The target is a bacterial DUF2283 domain-containing protein.

Target sequence: MKLEYDAEADAAYIRLSDKLSHQTEEESDVCIVDYDEKGHVVAIELLSVFGFAGTSLYALVQKGLLSSENAESLLRELRNALVTA

Starting minibinder: NSVGLSEEERERKRRERWARARVIKKMTDETWEELVAEEGETPIVREAFMRALLILYAVVMRNFSTEEELLERLDEMTEMFREKIKEALEELQ

The predicted pose of the binder on its target:
Amino acid sequence: MKLEYDAEADAAYIRLSDKLSHQTEEESDVCIVDYDEKGHVVAIELLSVFGFAGTSLYALVQKGLLSSENAESLLRELRNALVTA
Amino acid sequence: NSVGLSEEERERKRRERWARARVIKKMTDETWEELVAEEGETPIVREAFMRALLILYAVVMRNFSTEEELLERLDEMTEMFREKIKEALEELQ
Repeated sequence: MKLEYDAEADAAYIRLSDKLSHQTEEESDVCIVDYDEKGHVVAIELLSVFGFAGTSLYALVQKGLLSSENAESLLRELRNALVTA
Repeated sequence: NSVGLSEEERERKRRERWARARVIKKMTDETWEELVAEEGETPIVREAFMRALLILYAVVMRNFSTEEELLERLDEMTEMFREKIKEALEELQ
């Protein structure tokens, strides 16, 4: 897992897999997700992270696209990135 | 929404979204925070800020559009505001 965070944009890009991105969907105006050919999530882009990261990741959990454990792990990583930015 | 885009095109679109996000963050969050720190968060300050947003919209758009185009864009912006308000209220719950 690789995470990039840009504090000036309040945006993050999370790569979960080395597989090639096949399709990109705007799941909301603050959540863009890349999928492989089989429909598995390979990357997640989050905008307005401070206000909406939890809502975005939880929506993916409810759709079955991300496990609850992975969402909580990503939120911890994002909180750490926010503190150090 | 895109299928078949190269990694370079996906990265370019991401950089464009992040560039826009930097402008938005500067205009909305940092400006409001600085105003509140200097003037206090009062009903007068809230109304003044909202009026300033309307004036800025009109100023930015006046030189690029006919009246018909401006009204159409206003409808689009209204829908964006409605969606953003819904998202903000959900976060408060």

All structures and binding effects here are computed rather than measured, and may be mistaken.

## Design 1: N1G, R10P, K84G

The binder's Asn1 touches target Glu25 and Glu26, Arg10 hydrogen-bonds to target Ser21, His22 and Thr24, and Lys84 pairs with target Asp29. What do N1G, R10P and K84G do together?

Prediction: The design ranks lower than the baseline, our starting sequence, and finds no reliable pose. Proline may disturb the first helix while removing hydrogen bonds, though any of the swaps could contribute.

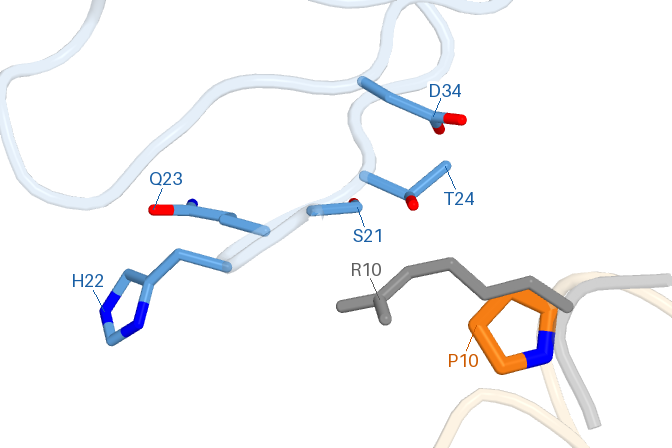
R10P near target Ser21, His22 and Thr24, with the old side chain gray, the new one orange and target residues blue. Throughout, dashed lines are the polar contacts of just the one model drawn; some don't hold up in repeat predictions, and the text doesn't count them.

## Design 2: E87D

Binder Glu87 rests against target Phe52, near the similarly charged Asp29. Does shortening it with E87D help?

Prediction: The rank barely moves. Asp87 keeps the Phe52 contact and avoids Asp29, suggesting that the repulsion costs little.

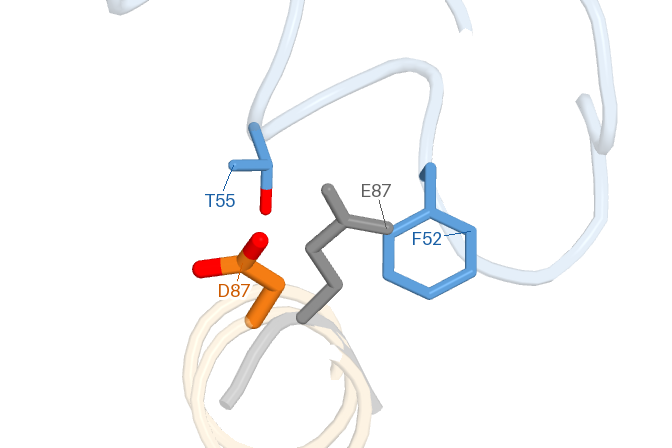
E87D beside target Phe52 and Thr55, with the old binder laid onto the new pose.

## Design 3: R22E

Binder Arg22 forms a salt bridge with target Asp6 and lies against Glu8 and Ala9. What if R22E reverses its charge?

Prediction: It ranks far lower, with no dependable pose. The target's acidic patch probably repels the glutamate.

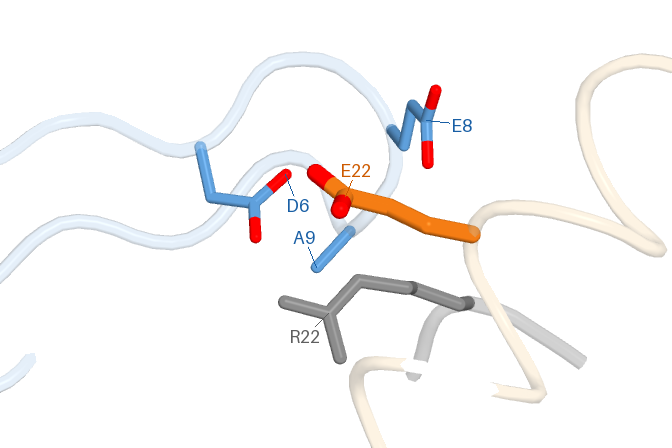
R22E laid onto the earlier pose, near target Asp6, Glu8 and Ala9.

## Design 4: N1S

At the binder's tip, Asn1 touches target Glu25 and hydrogen-bonds to the Glu26 backbone. Does N1S matter?

Prediction: This design ties with the baseline. Serine keeps only the Glu25 contact, so the hydrogen bond seems dispensable.

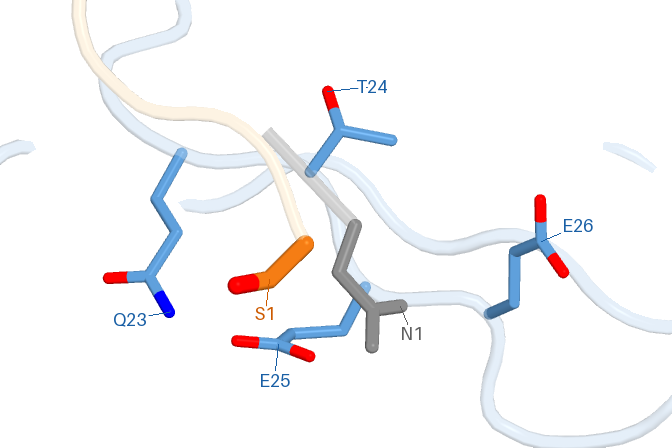
N1S beside target Glu25 and Glu26.

## Design 5: E87W

What if E87W puts a large aromatic ring in place of binder Glu87, which touches target Phe52?

Prediction: The rank stays about the same. Tryptophan meets target Val30 instead, apparently an even trade.

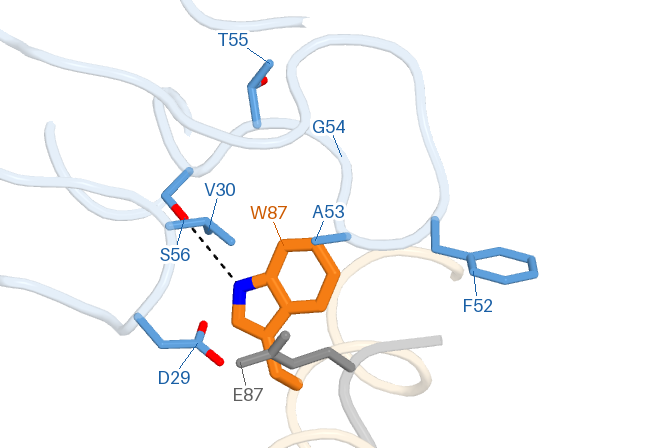
E87W among target Asp29, Val30 and Phe52.

## Design 6: R22K

R22K keeps the positive charge that binder Arg22 offers target Asp6. Can lysine stand in?

Prediction: It ranks about level. Lysine still touches target Glu8 and Ala9, and the salt bridge moves to Glu8. Alongside R22E, this suggests charge matters more than the exact partner.

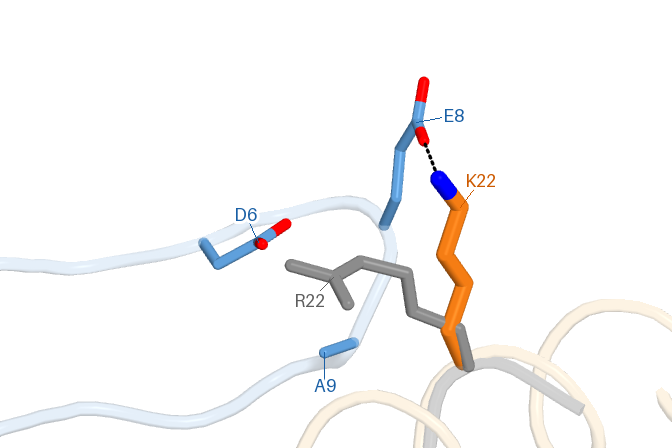
R22K beside target Asp6, Glu8 and Ala9.

## Design 7: A88Y

Ala88, in the binder's third helix, only grazes target Phe52. What does the bulkier A88Y do?

Prediction: Little changes in rank. Tyrosine finds no lasting partner, which may be why, although binder Lys25 picks up target Glu8.

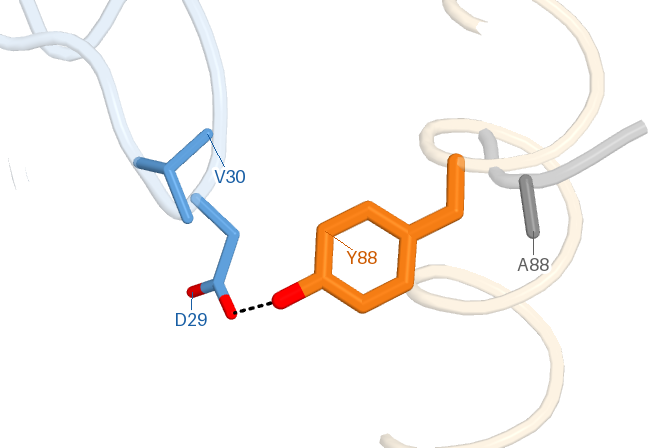
A88Y near target Asp29 and Val30, with the old binder laid onto the new pose.

## Design 8: R10S, A21G, K84R

Binder Arg10 hydrogen-bonds around target His22, Ala21 touches target Ala9, and Lys84 pairs with target Asp29. How do R10S, A21G and K84R fare?

Prediction: The rank holds roughly steady. Those contacts fade or vanish, the pose shifts, and binder Arg22 loses its salt bridge. Binder Arg20 may compensate by reaching target Glu26 and the Asp29 backbone.

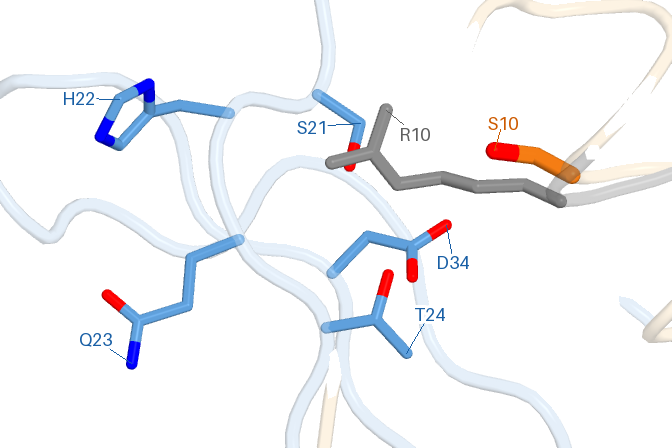
R10S near target Ser21, His22 and Thr24.

## Design 9: W32R

Trp32, in the binder's first helix, has no consistent contact with the target. What follows from W32R?

Prediction: The design ranks far higher and becomes the baseline. Arg32 has no lasting target contact either, but Met50 in the binder's second helix now meets target Gly51 and Phe52, and binder Leu53 also reaches Phe52. Target Asp29 loses both its salt bridge to binder Lys84 and its closeness to binder Glu87.

The effect looks indirect. Removing the bulky ring may let the helices settle differently, bringing hydrophobic side chains against Phe52.

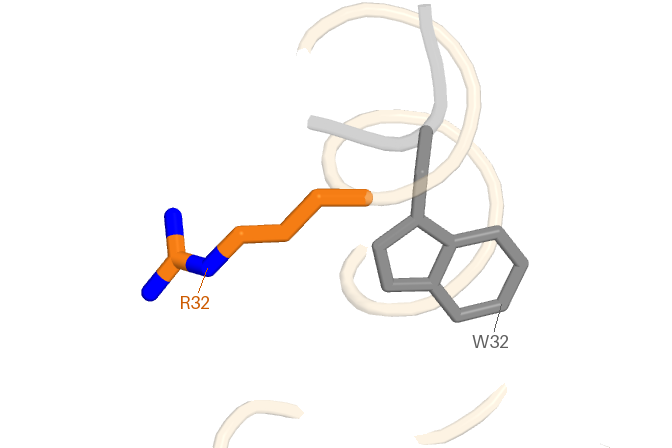
W32R, with no target residue close enough to draw.

## Design 10: R14K, A21F, R22N

Binder Arg14 lies against target Tyr13 and Glu45, Ala21 against target Ala9, and Arg22 pairs with target Asp6. What about R14K, A21F and R22N together?

Prediction: The result ranks far lower, and its placement is uncertain. Phenylalanine may crowd the interface while asparagine removes a useful charge, but the effects cannot be separated.

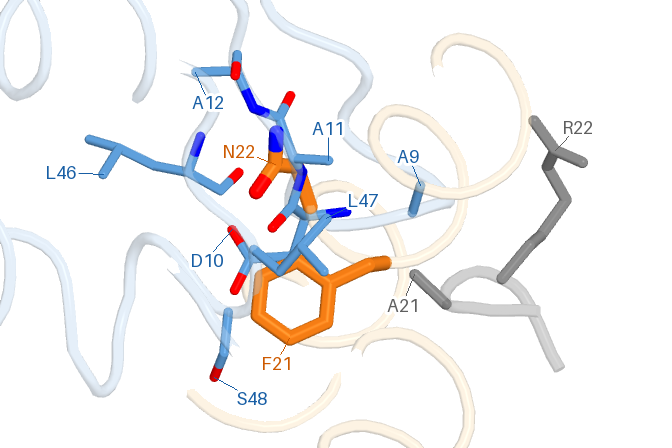
R22N and A21F laid onto the earlier pose, near target Ala9, Asp10 and Leu47.

## Design 11: K25H

Binder Lys25 lies along target Glu8 and Asp10. How does K25H compare?

Prediction: It ranks far lower. Histidine keeps both neighbors, but the pose shifts and binder Met50 and Leu53 leave the target's Phe52 patch. A shorter, mostly neutral side chain may seat the binder differently.

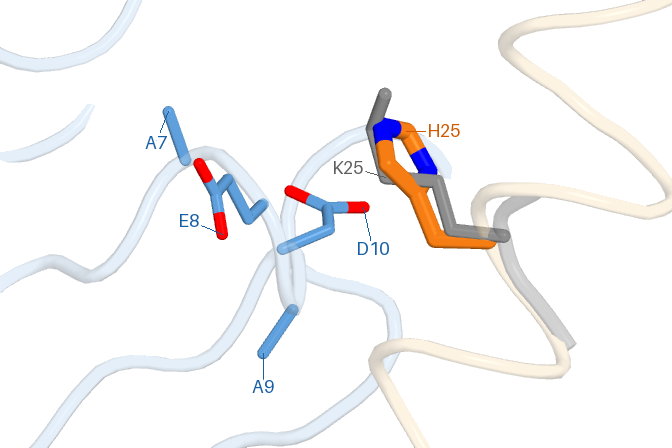
K25H beside target Glu8 and Asp10.

## Design 12: N1E, W18I, A21Y

Binder Trp18 covers target Asp6 and Ala11 through Tyr13, and hydrogen-bonds to Glu45. Binder Asn1 bonds along target Thr24 to Glu26, and Ala21 touches target Ala9. What do N1E, W18I and A21Y bring?

Prediction: This combination lands far lower. Ile18 reaches only target Ala9, Tyr21 takes over target Leu47 from binder Tyr57, and Glu1 sits near the target's negative Glu26. Losing tryptophan's broad footprint is a plausible cause, though it is not isolated.

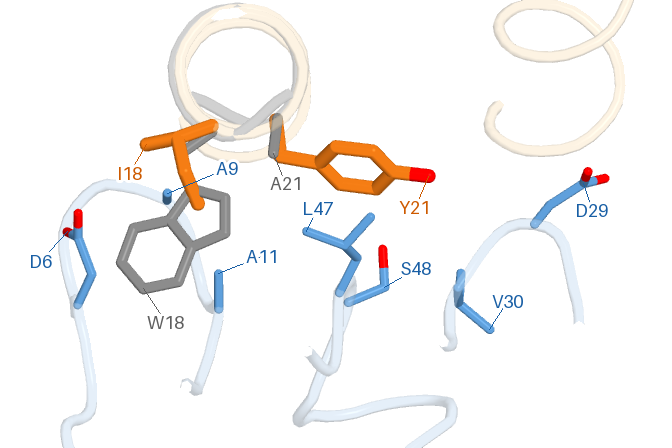
W18I and A21Y near target Asp6, Ala9 and Leu47.

## Design 13: R14Q, K25A, R62L

Binder Arg14, Lys25 and Arg62 meet target Glu45, Asp10 and Asp29, respectively. What happens when R14Q, K25A and R62L make them neutral?

Prediction: The design ranks far lower, without a trustworthy pose. Removing so much positive charge probably costs attraction to this acidic surface.

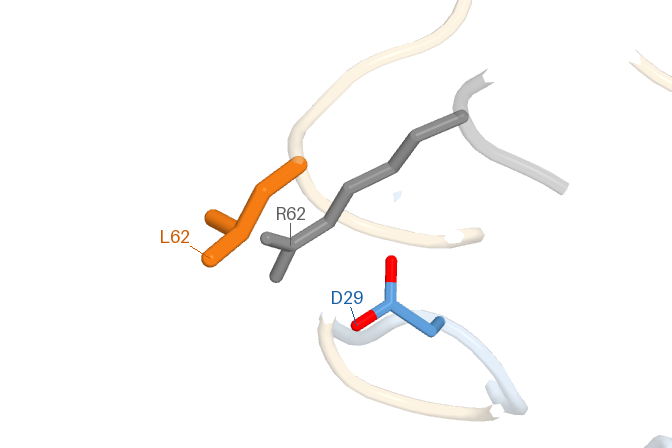
R62L laid onto the earlier pose, beside target Asp29.

## Design 14: N1S, S2E, E67A

Binder Asn1 bonds along target Thr24 to Glu26, Ser2 pairs backbones with target Thr24, and Glu67 has no regular target partner. Where do N1S, S2E and E67A lead?

Prediction: The design ranks higher and becomes the baseline. Ser1 hydrogen-bonds to target Gln23 and Glu25, while Glu2 keeps the backbone bond. The tip may fit better, but N1S alone makes no difference on the starting design, so no single swap earns the credit.

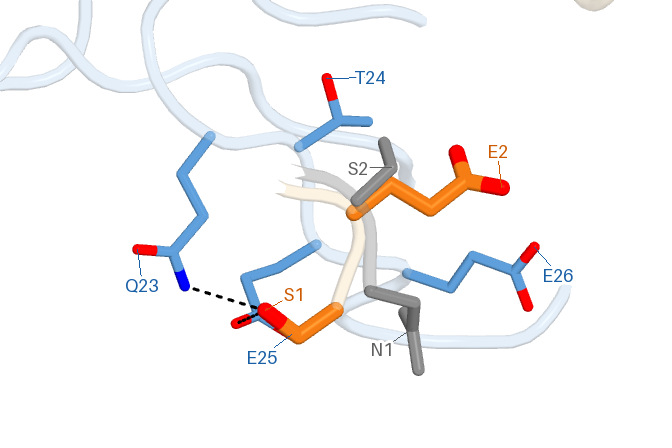
N1S and S2E along target Gln23 to Glu26.

## Design 15: M61E

Met61, in the binder's second helix, rests on target Leu47. Does M61E suit this spot?

Prediction: It ranks far lower. Glutamate loses Leu47, and binder Ala58 and Arg62 let go of target Asp29. A negative charge probably fits poorly beside both a leucine and an acid.

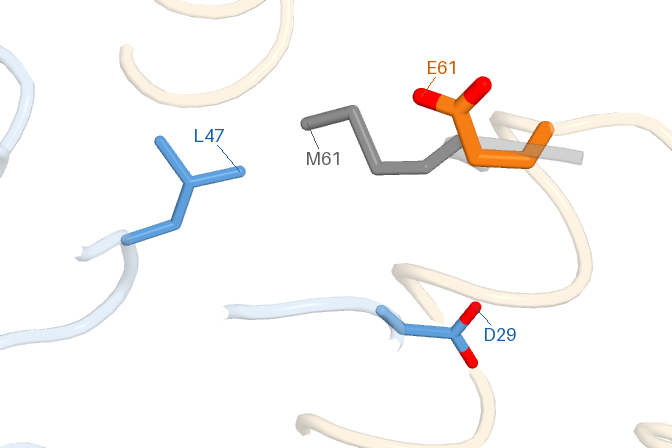
M61E near target Asp29 and Leu47.

## Design 16: L54D

Binder Leu54 nestles against target Val30 and Phe52. What does L54D do here?

Prediction: The rank is essentially unchanged. Aspartate keeps Phe52 but loses Val30, while binder Arg62 adds contact with target Asp29. The contacts do not clearly explain this tolerance.

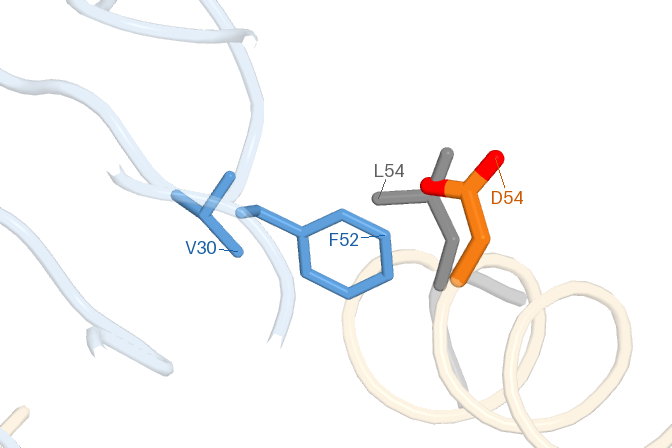
L54D beside target Val30 and Phe52.

## Design 17: E2H, E7Q, L53S

Binder Glu2 pairs backbones with target Thr24, Glu7 brushes target Tyr13 and Ser21, and Leu53 touches target Phe52. Do E2H, E7Q and L53S change things?

Prediction: The design ranks alongside the baseline, which stays. His2 keeps the backbone bond, while Gln7 and Ser53 make no stable target contact. Leu53 seems expendable in this combination.

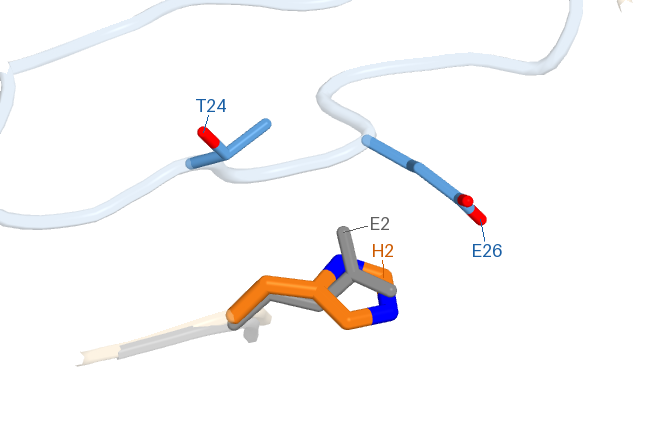
E2H near target Thr24 and Glu26.

## What this target wants

Design 14 is the best overall. It carries W32R, N1S, S2E and E67A, ranks far higher than the start, and has a confidently predicted interface.

Final sequence: SEVGLSEEERERKRRERWARARVIKKMTDETREELVAEEGETPIVREAFMRALLILYAVVMRNFSTAEELLERLDEMTEMFREKIKEALEELQ

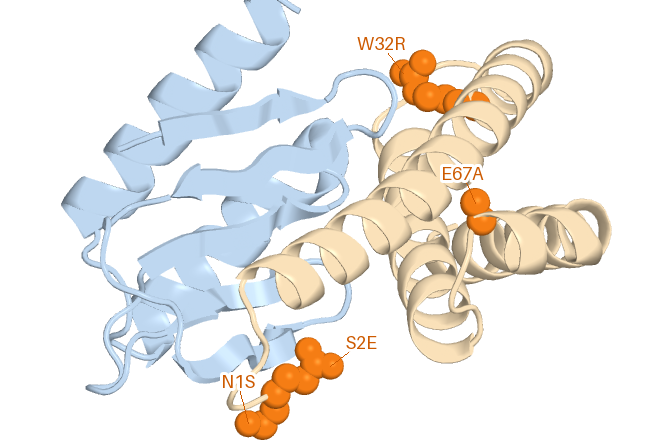
The final complex, with the target pale blue, the binder pale orange and the changed side chains as orange spheres.

The predictions favor a positively charged first helix facing the target's acids: binder Arg14 and Arg17 at target Glu45, arginine or lysine at position 22 near target Asp6 and Glu8, and lysine at 25. Amid these, they appear to prefer a broad tryptophan at 18 and a small residue at 21, though that evidence comes from combined swaps.

On the second helix, they favor hydrophobic contact, with binder Met50 on target Phe52 and binder Tyr57 and Met61 on target Leu47, plus binder Arg62 paired with target Asp29. The binder's tip adds backbone hydrogen bonds to target His22 and Thr24, and arginine outranks tryptophan at position 32, away from the interface.

Binder positions 53, 54, 87 and 88 tolerate the swaps tried. The predictions argue against glutamate at 22 or 61, histidine at 25, and stripping several positive charges from the interface at once.